The target is a bacterial peptidase S9 prolyl oligopeptidase catalytic domain-containing protein.

Target sequence: MKKYYMLIVVALFFSLCTFAQKEKPQRINIWQGTAVGKTVMMTPYLAKDKGNVAVIVCPGGSYLWHDMGAEGKDVGEWLQHNGISAFVLHYRTAGVGAFMTPYRYVFRGNRYPDALNDLQRAMQYVKAHAEEMGIDASHVAAMGFSAGGHLVMSAAELLPREQRPWFVVPVYPVVTMVEPCVHKRSRRALLGDSRLRNKQLRDSLSLERHVPKDCPPVFLVNCKDDPIVHYHNSELLDSALTRQHVPHRYIQYKTGGHGFGASNHKGTAECRQWKEVFMTWFRRLEKRR

Starting minibinder: MTPREQAARIARLLTPMFLLRLALDKANGDDDDDDDDPAEEILEFPLFLESFPEEFLEEMEEE

Folding the sequences together gives this model.
């Protein structure tokens, strides 16, 4: 029965895929002209004024899929309208097929470090093309939602110092890979089935355990009533940032759930205030540079 | 039919496929280990379904 379900799903997917056409020709392939041979796209939302700051936006989706709406397009447009150039990154994940079918019947999708390499490359691309885009190459930050929050925080903690983002904004992030509050689906997708039980890998990707003393500034947001990513994830990260004396702002709203992104309609009126609080925090940071 | 309208039609197939996957996983038992939580998947699926048209178009471009 599992074999027939898999075959049906794969056949339908390939048939429909061969019919679809590309609709957005203005996107950037971050790996174009490199030996990597992968197509990973990001969509630019360039500020029209000389807002010379760039933010790479990493949508959520459990390291399986991407919320390209509330956590992608809405974020890009919001940042653009506020004078910040945004780049919405469709980083490599285990894939929609791995989400819709049992993992063991789907061919191996992308796993750690593929997404982190994509974010690293996206920042390098923006820095290399900064002058032509009107961007200051020393001011490239990252913002991420859910699993994308884990991704951007990984860049702040795990990349070599000279390649880290200027600052990071994890929003209702996945954080731990070891504590009981772990988001199990994101862990499985990130590690891959063959490495799922690797305790060293789980520890190395548990971001509350590896905050460096020179971590970039962090703006951290979640909601206590989040039914998908347990709020302890953000509290663990906040505690770790505090212990390491990292400049940061943490806001936990009482309500708002999960997945509201930059939407003006999702979540609660309370949690949607996070965008204004972020802008205030960002402007103070911008003045100090 | 626009690619976005095509994605919306495909999205109508995703709910029965998801429910079938959950039923198959339950029937076999071994896919419901400690690292898969059906309750979390049920809560996440509506978010995925809402976003699928954009995700589908992105996946096509990356082939």
């Amino acid at each position: 029965m599992k074999k027939y379900y898999m075959l049906i799903v794969v056949a339908l997917f390939f048939s429909l895929c061969t019919f679809a056409q590309k609709e957005k020709p203005q996107r950037i392939n971050i790996w174009q002209g490199t030996a990597v041979g992968k197509t990973v796209m990001m969509t630019p939302y360039l500020a029209k004024d000389k807002g010379n700051v760039a933010v790479i936006v990493c949508p959520g989706g459990s390291y399986l899929w991407h919320d390209m709406g509330a956590e992608g397009k809405d974020v890009g447009e919001w940042l653009q309208h506020n004078g910040i150039s945004a780049f919405v990154l469709h980083y490599r994940t285990a894939g929609v097929g791995a989400f819709m079918t049992p993992y063991r019947y789907v061919f191996r999708g992308n796993r750690y470090p593929d997404a982190l390499n994509d974010l690293q490359r996206a920042m390098q691309y923006v820095k290399a093309h900064a002058e032509e885009m009107g961007i200051d190459a020393s001011h490239v930050a990252a913002m991420g939602f859910s699993a994308g929050g884990h991704l951007v925080m990984s860049a702040a903690e795990l990349l070599p110092r000279e390649q880290r983002p200027w600052f990071v904004v994890p929003v209702y992030p996945v954080v731990t890979m070891v504590e009981p509050c772990v988001h199990k689906r994101s862990r499985r997708a990130l590690l891959g089935d063959s490495r799922l039980r690797n305790k060293q890998l789980r520890d190395s990707l548990s971001l509350e355990r590896h905050v460096p003393k020179d971590c970039p500034p962090v703006f951290l947001v979640n909601c206590k009533d989040d039914p998908i990513v347990h709020y302890h994830n953000s509290e663990l990260l906040d505690s770790a940032l505090t212990r390491q004396h990292v400049p940061h702002r943490y806001i936990q709203y009482k309500t708002g759930g999960h997945g509201f992104g930059a939407s003006n309609h999702k979540g609660t009126a309370e949690c949607r205030q996070w965008k204004e609080v972020f802008m205030t925090w960002f402007r103070r940071l911008e003045k100090r540079r | 039919m626009t690619p976005r309208e095509q994605a919306a039609r495909i999205a109508r197939l995703l709910t029965p496929m998801f429910l079938l996957r959950l039923a198959l996983d339950k029937a076999n038992g071994d896919d419901d280990d400690d690292d898969d939580d059906p309750a979390e998947e049920i809560l996440e699926f509506p978010l995925f379904l809402e976003s699928f048209p954009e995700e589908f178009l992105e996946e096509m471009e990356e082939e």

Nothing here is measured: all structures and outcomes are computed predictions.

The first step, Arg21→Ala, is a large predicted setback. In the binder's first helix, Arg21 lies against target Met100, Thr101 and Pro102. With alanine the binder cannot be placed reliably, perhaps because a methyl group offers this patch too little.

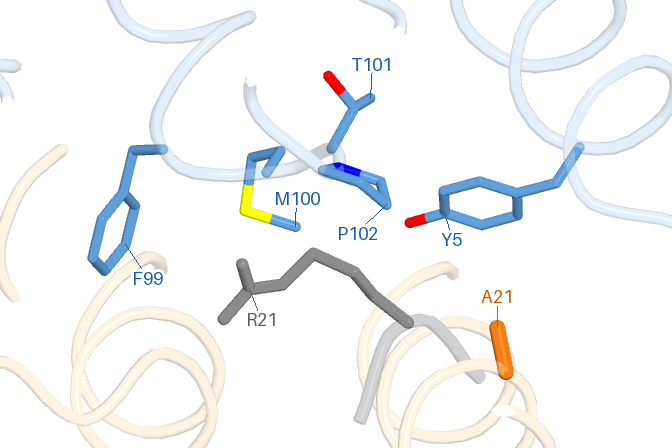
Arg21→Ala, with the old side chain gray, the new one orange, and target residues including Met100, Thr101 and Pro102 blue. In every panel, a dashed line is a polar contact in that particular model; the text follows the consensus of the predictions, so the two can differ.

With Leu14→Phe, predicted binding appears greatly diminished. Leu14, also in the first helix, touches target Met100, and the variant has no dependable docking. The rigid ring may fit poorly where leucine sits.

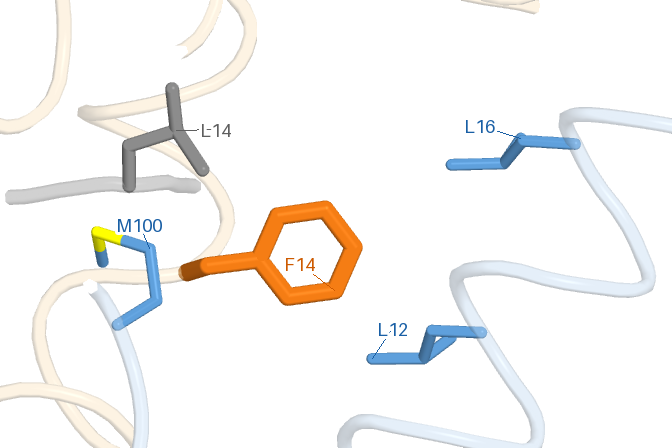
Leu14→Phe with target Leu12, Leu16 and Met100.

After Glu44→Asp, the binder is expected to lose much of its affinity. From the second helix, Glu44 hydrogen-bonds to target Ser62 and Trp65 and forms a salt bridge with Arg185. Aspartate keeps the charge yet gives no convincing complex, which suggests that reach matters.

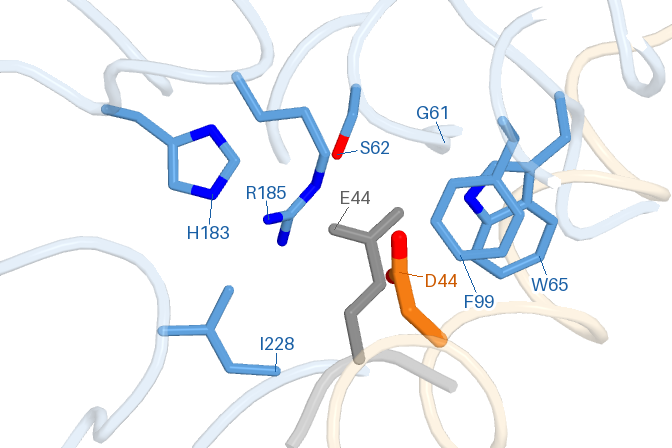
Glu44→Asp among target Ser62, Trp65, Phe99 and Arg185.

Glu63→Ala stabilizes the modelled complex. The binder's terminal glutamate has no steady partner, and alanine only grazes target Arg108, but neighboring binder Glu62 gains contact with target Thr39. Removing a charge may help this acidic tail settle. This becomes the best design so far.

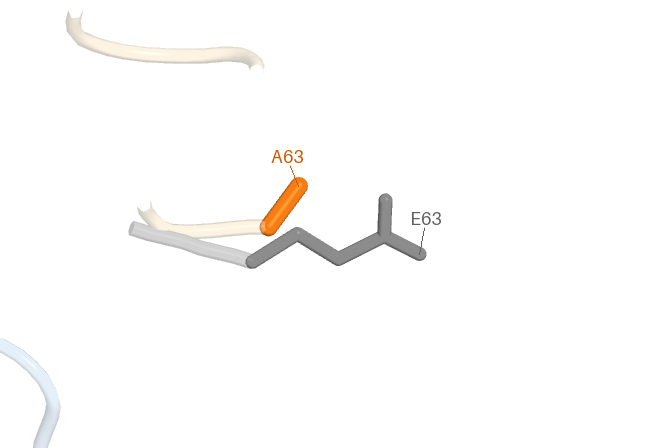
Glu63→Ala, with no target residue near enough to show.

For Arg21→Ser/Asp36→Pro, the prediction is a neutral change. Ser21 still touches target Pro102 but gives up Met100, Thr101 and a hydrogen bond to the Phe99 backbone. In the binder's loop, Pro36 stays against target Arg185 without aspartate's salt bridge or hydrogen bond, while binder Asp34 gains a salt bridge to target Arg197. Arginine at 21 thus seems dispensable in this setting, though the two effects cannot be separated. Neither replacement is kept.

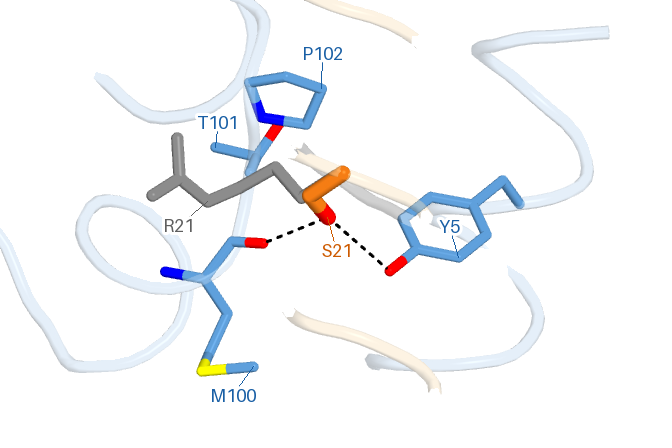
Arg21→Ser beside target Met100, Thr101 and Pro102.

In the presence of Glu62→Asp, computed binding appears weaker. Glu62, at the end of the second helix, touches target Thr39 and Met41, hydrogen-bonds to His90 and pairs with Arg108. Aspartate retains Met41 and pairs with target Arg27 instead, while binder Glu55 loses packing. The shorter side chain may shift this end of the helix.

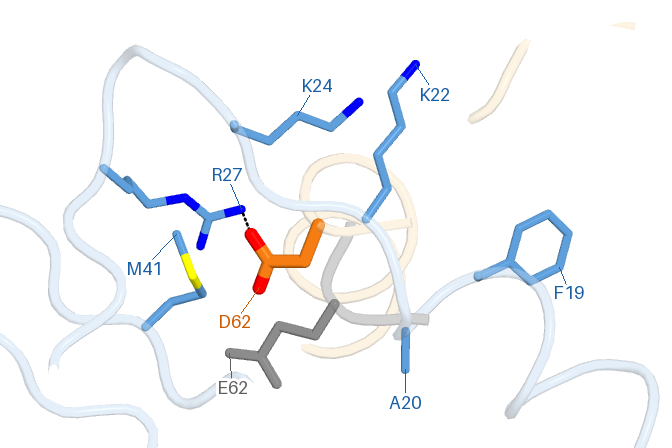
Glu62→Asp near target Lys24, Arg27 and Met41.

After Leu47→Ile/Glu55→Asp, predicted affinity falls below that of the best design so far. Ile47 touches target Trp65 as leucine does. Glu55 hydrogen-bonds to target His66 and His90, whereas Asp55 merely brushes the surface, and binder Ser51 loses its hold on target Trp65 and Asp67. Lost reach at 55 is plausible, but isoleucine may contribute.

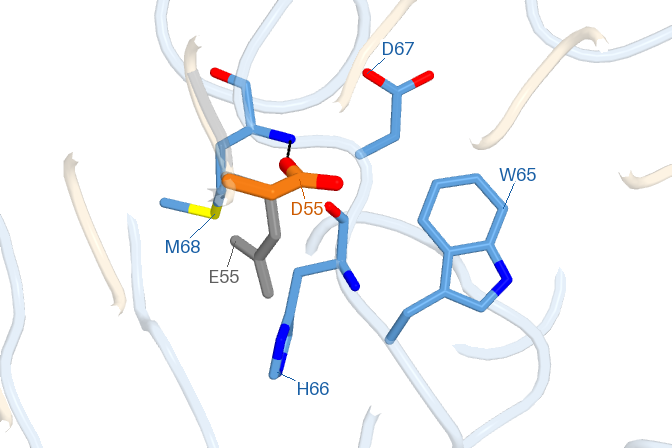
Glu55→Asp with target Trp65, His66, Asp67 and Met68.

Glu44→Thr/Glu58→Asp strongly destabilizes the modelled complex. Glu44 bonds to target Ser62 and Trp65, while Glu58 pairs with target Arg27 and rests against Met68 and His90. Shortening both leaves no trustworthy placement, and neither can be blamed alone.

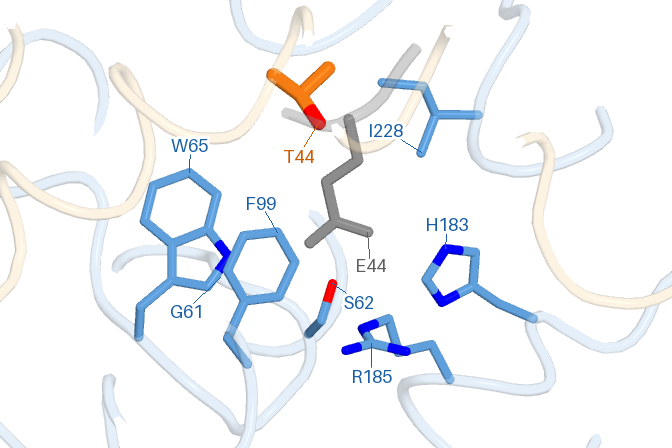
Glu44→Thr among target Ser62, Trp65, Phe99 and Arg185.

Asp34→Glu comes out as roughly neutral in the prediction. Asp34 forms salt bridges with target Arg187 and Arg202 and touches Leu196; glutamate only skims Lys184 and Arg197. Binder Asp33 trades a backbone hydrogen bond to target Lys184 for a salt bridge with Arg197, so the acidic loop may compensate by changing partners. Asp34 stays.

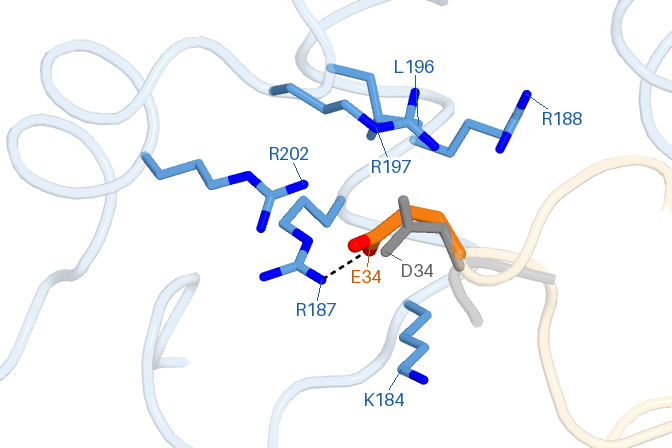
Asp34→Glu near target Lys184, Arg187, Arg197 and Arg202.

With Phe18→Ile, modelled binding appears sharply reduced. Phe18 makes only glancing contact with target Met100, yet the variant cannot be docked with confidence. The contacts do not explain a loss this large.

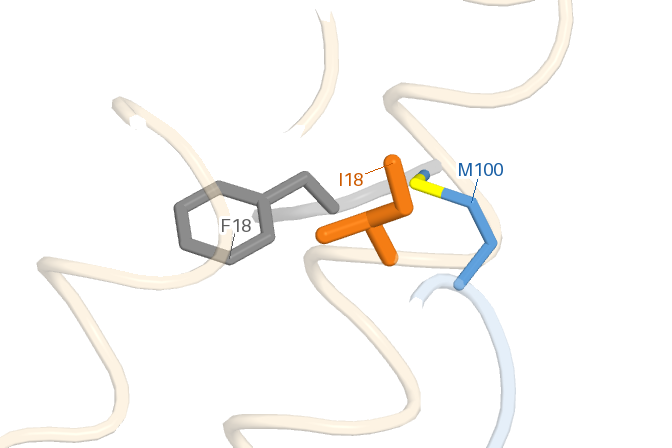
Phe18→Ile beside target Met100.

After Asp34→Trp/Leu47→Gln, a large loss of affinity is expected. One replacement removes the charge that pairs with target Arg187 and Arg202, and the other puts a polar amide where leucine meets target Trp65. No reliable complex emerges, and either change could be responsible.

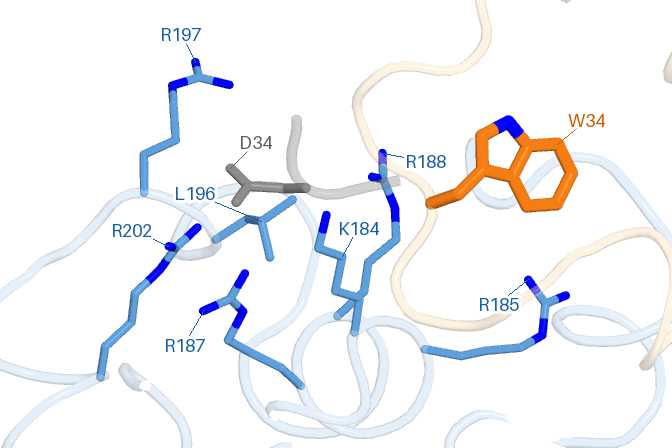
Asp34→Trp near target Arg187, Leu196 and Arg202.

Glu44→Lys/Leu47→Val greatly destabilizes the predicted complex. Lysine cannot accept hydrogen bonds from target Ser62 and Trp65 as glutamate can, and valine has less reach toward Trp65 than leucine. Both explanations are inferences, since the variant's position is unresolved.

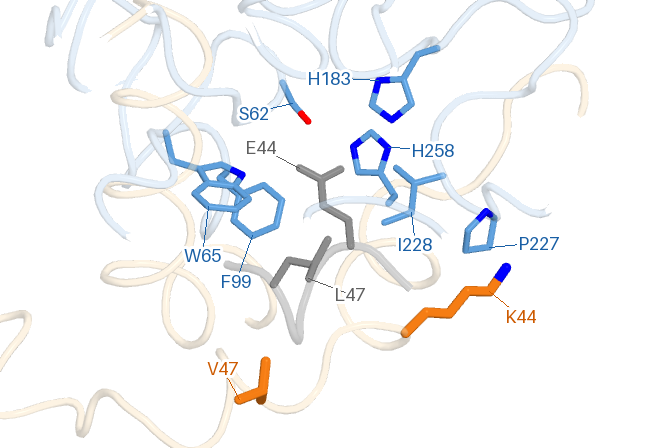
Glu44→Lys/Leu47→Val with target Ser62, Trp65, Phe99 and His258.

For Asp35→Ala/Glu40→Asn, the prediction is a large improvement. Ala35 gives up a salt bridge with target Arg188 and only grazes Lys184. Glu40 has no steady contact, but Asn40 hydrogen-bonds to target His183, Arg185 and the backbone of Ile228, and nestles against Ile228. Binder Asp34 also picks up target Arg197. An amide that both donates and accepts hydrogen bonds may suit this site, although neither replacement is tested alone. Both are carried forward.

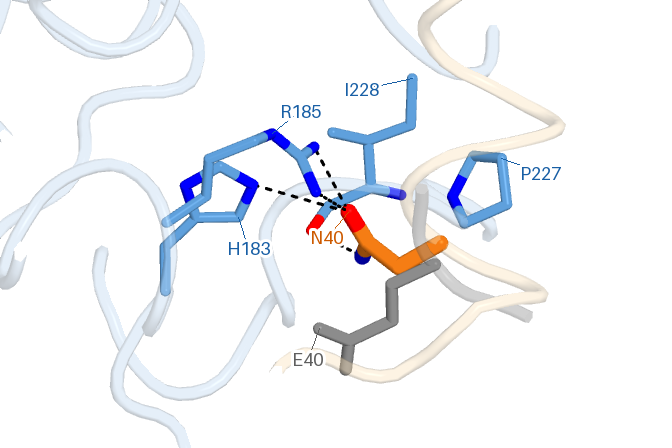
Glu40→Asn among target His183, Arg185, Pro227 and Ile228.

In the presence of Leu47→Trp, predicted binding appears much weaker. Leucine touches only target Trp65; tryptophan adds Gly60, His258, Gly259 and a hydrogen bond to Asp67. Despite further gains elsewhere, binder Asn40, Leu43 and Glu55 lose interactions with target His183, Ile228 and His90, respectively. The bulky ring seems to win its contacts by unseating the helix.

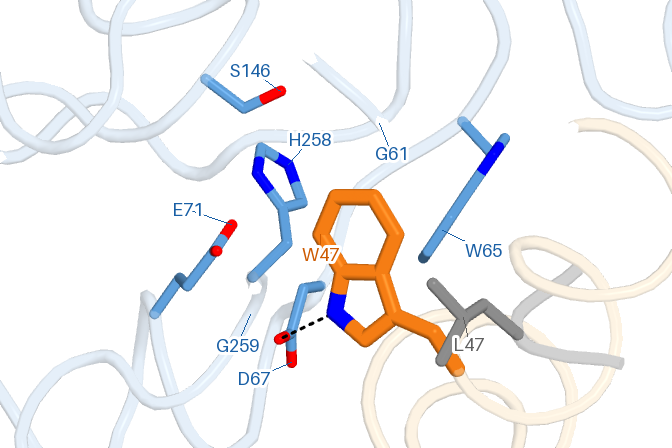
Leu47→Trp with target Trp65, Asp67, His258 and Gly259.

After Phe45→Leu/Leu47→Trp, expected affinity is far below that of the best design so far. Leu45 keeps phenylalanine's contact with target Met100, and Trp47 again reaches target Asp67, His258 and Gly259. First-helix contacts rearrange, and binder Asn40 again loses its bond to target His183. Trimming position 45 does not appear to rescue the tryptophan.

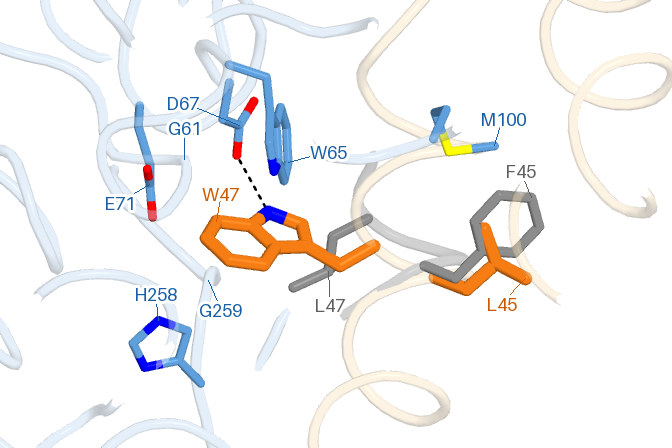
Phe45→Leu/Leu47→Trp with target Trp65, Asp67, Met100 and His258.

The best design overall carries Asp35→Ala/Glu40→Asn/Glu63→Ala and is predicted to bind far better than the start.

Final sequence: MTPREQAARIARLLTPMFLLRLALDKANGDDDDDADDPANEILEFPLFLESFPEEFLEEMEEA

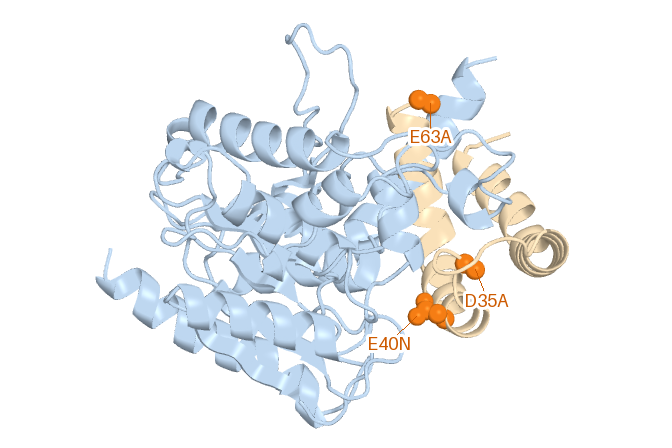
The final complex, with the target pale blue, the binder pale orange and the replaced side chains as orange spheres.

The predictions favor an interface carried mainly by the binder's second helix. They prefer full-length glutamates at 44, facing target Ser62, Trp65 and Arg185, and at 62, facing target His90; the same may hold at 55 and 58, which change only in pairs. They also favor asparagine at 40 together with alanine at 35, alanine at 63, and a moderately sized hydrophobic leucine at 47 against target Trp65.

Elsewhere, they favor keeping binder Leu14 and Phe18 near target Met100, while the acidic loop tolerates some changes of partner among the target's arginines. The changes to avoid are shortening the anchoring glutamates, placing alanine at 21, and adding aromatic bulk at 14 or 47.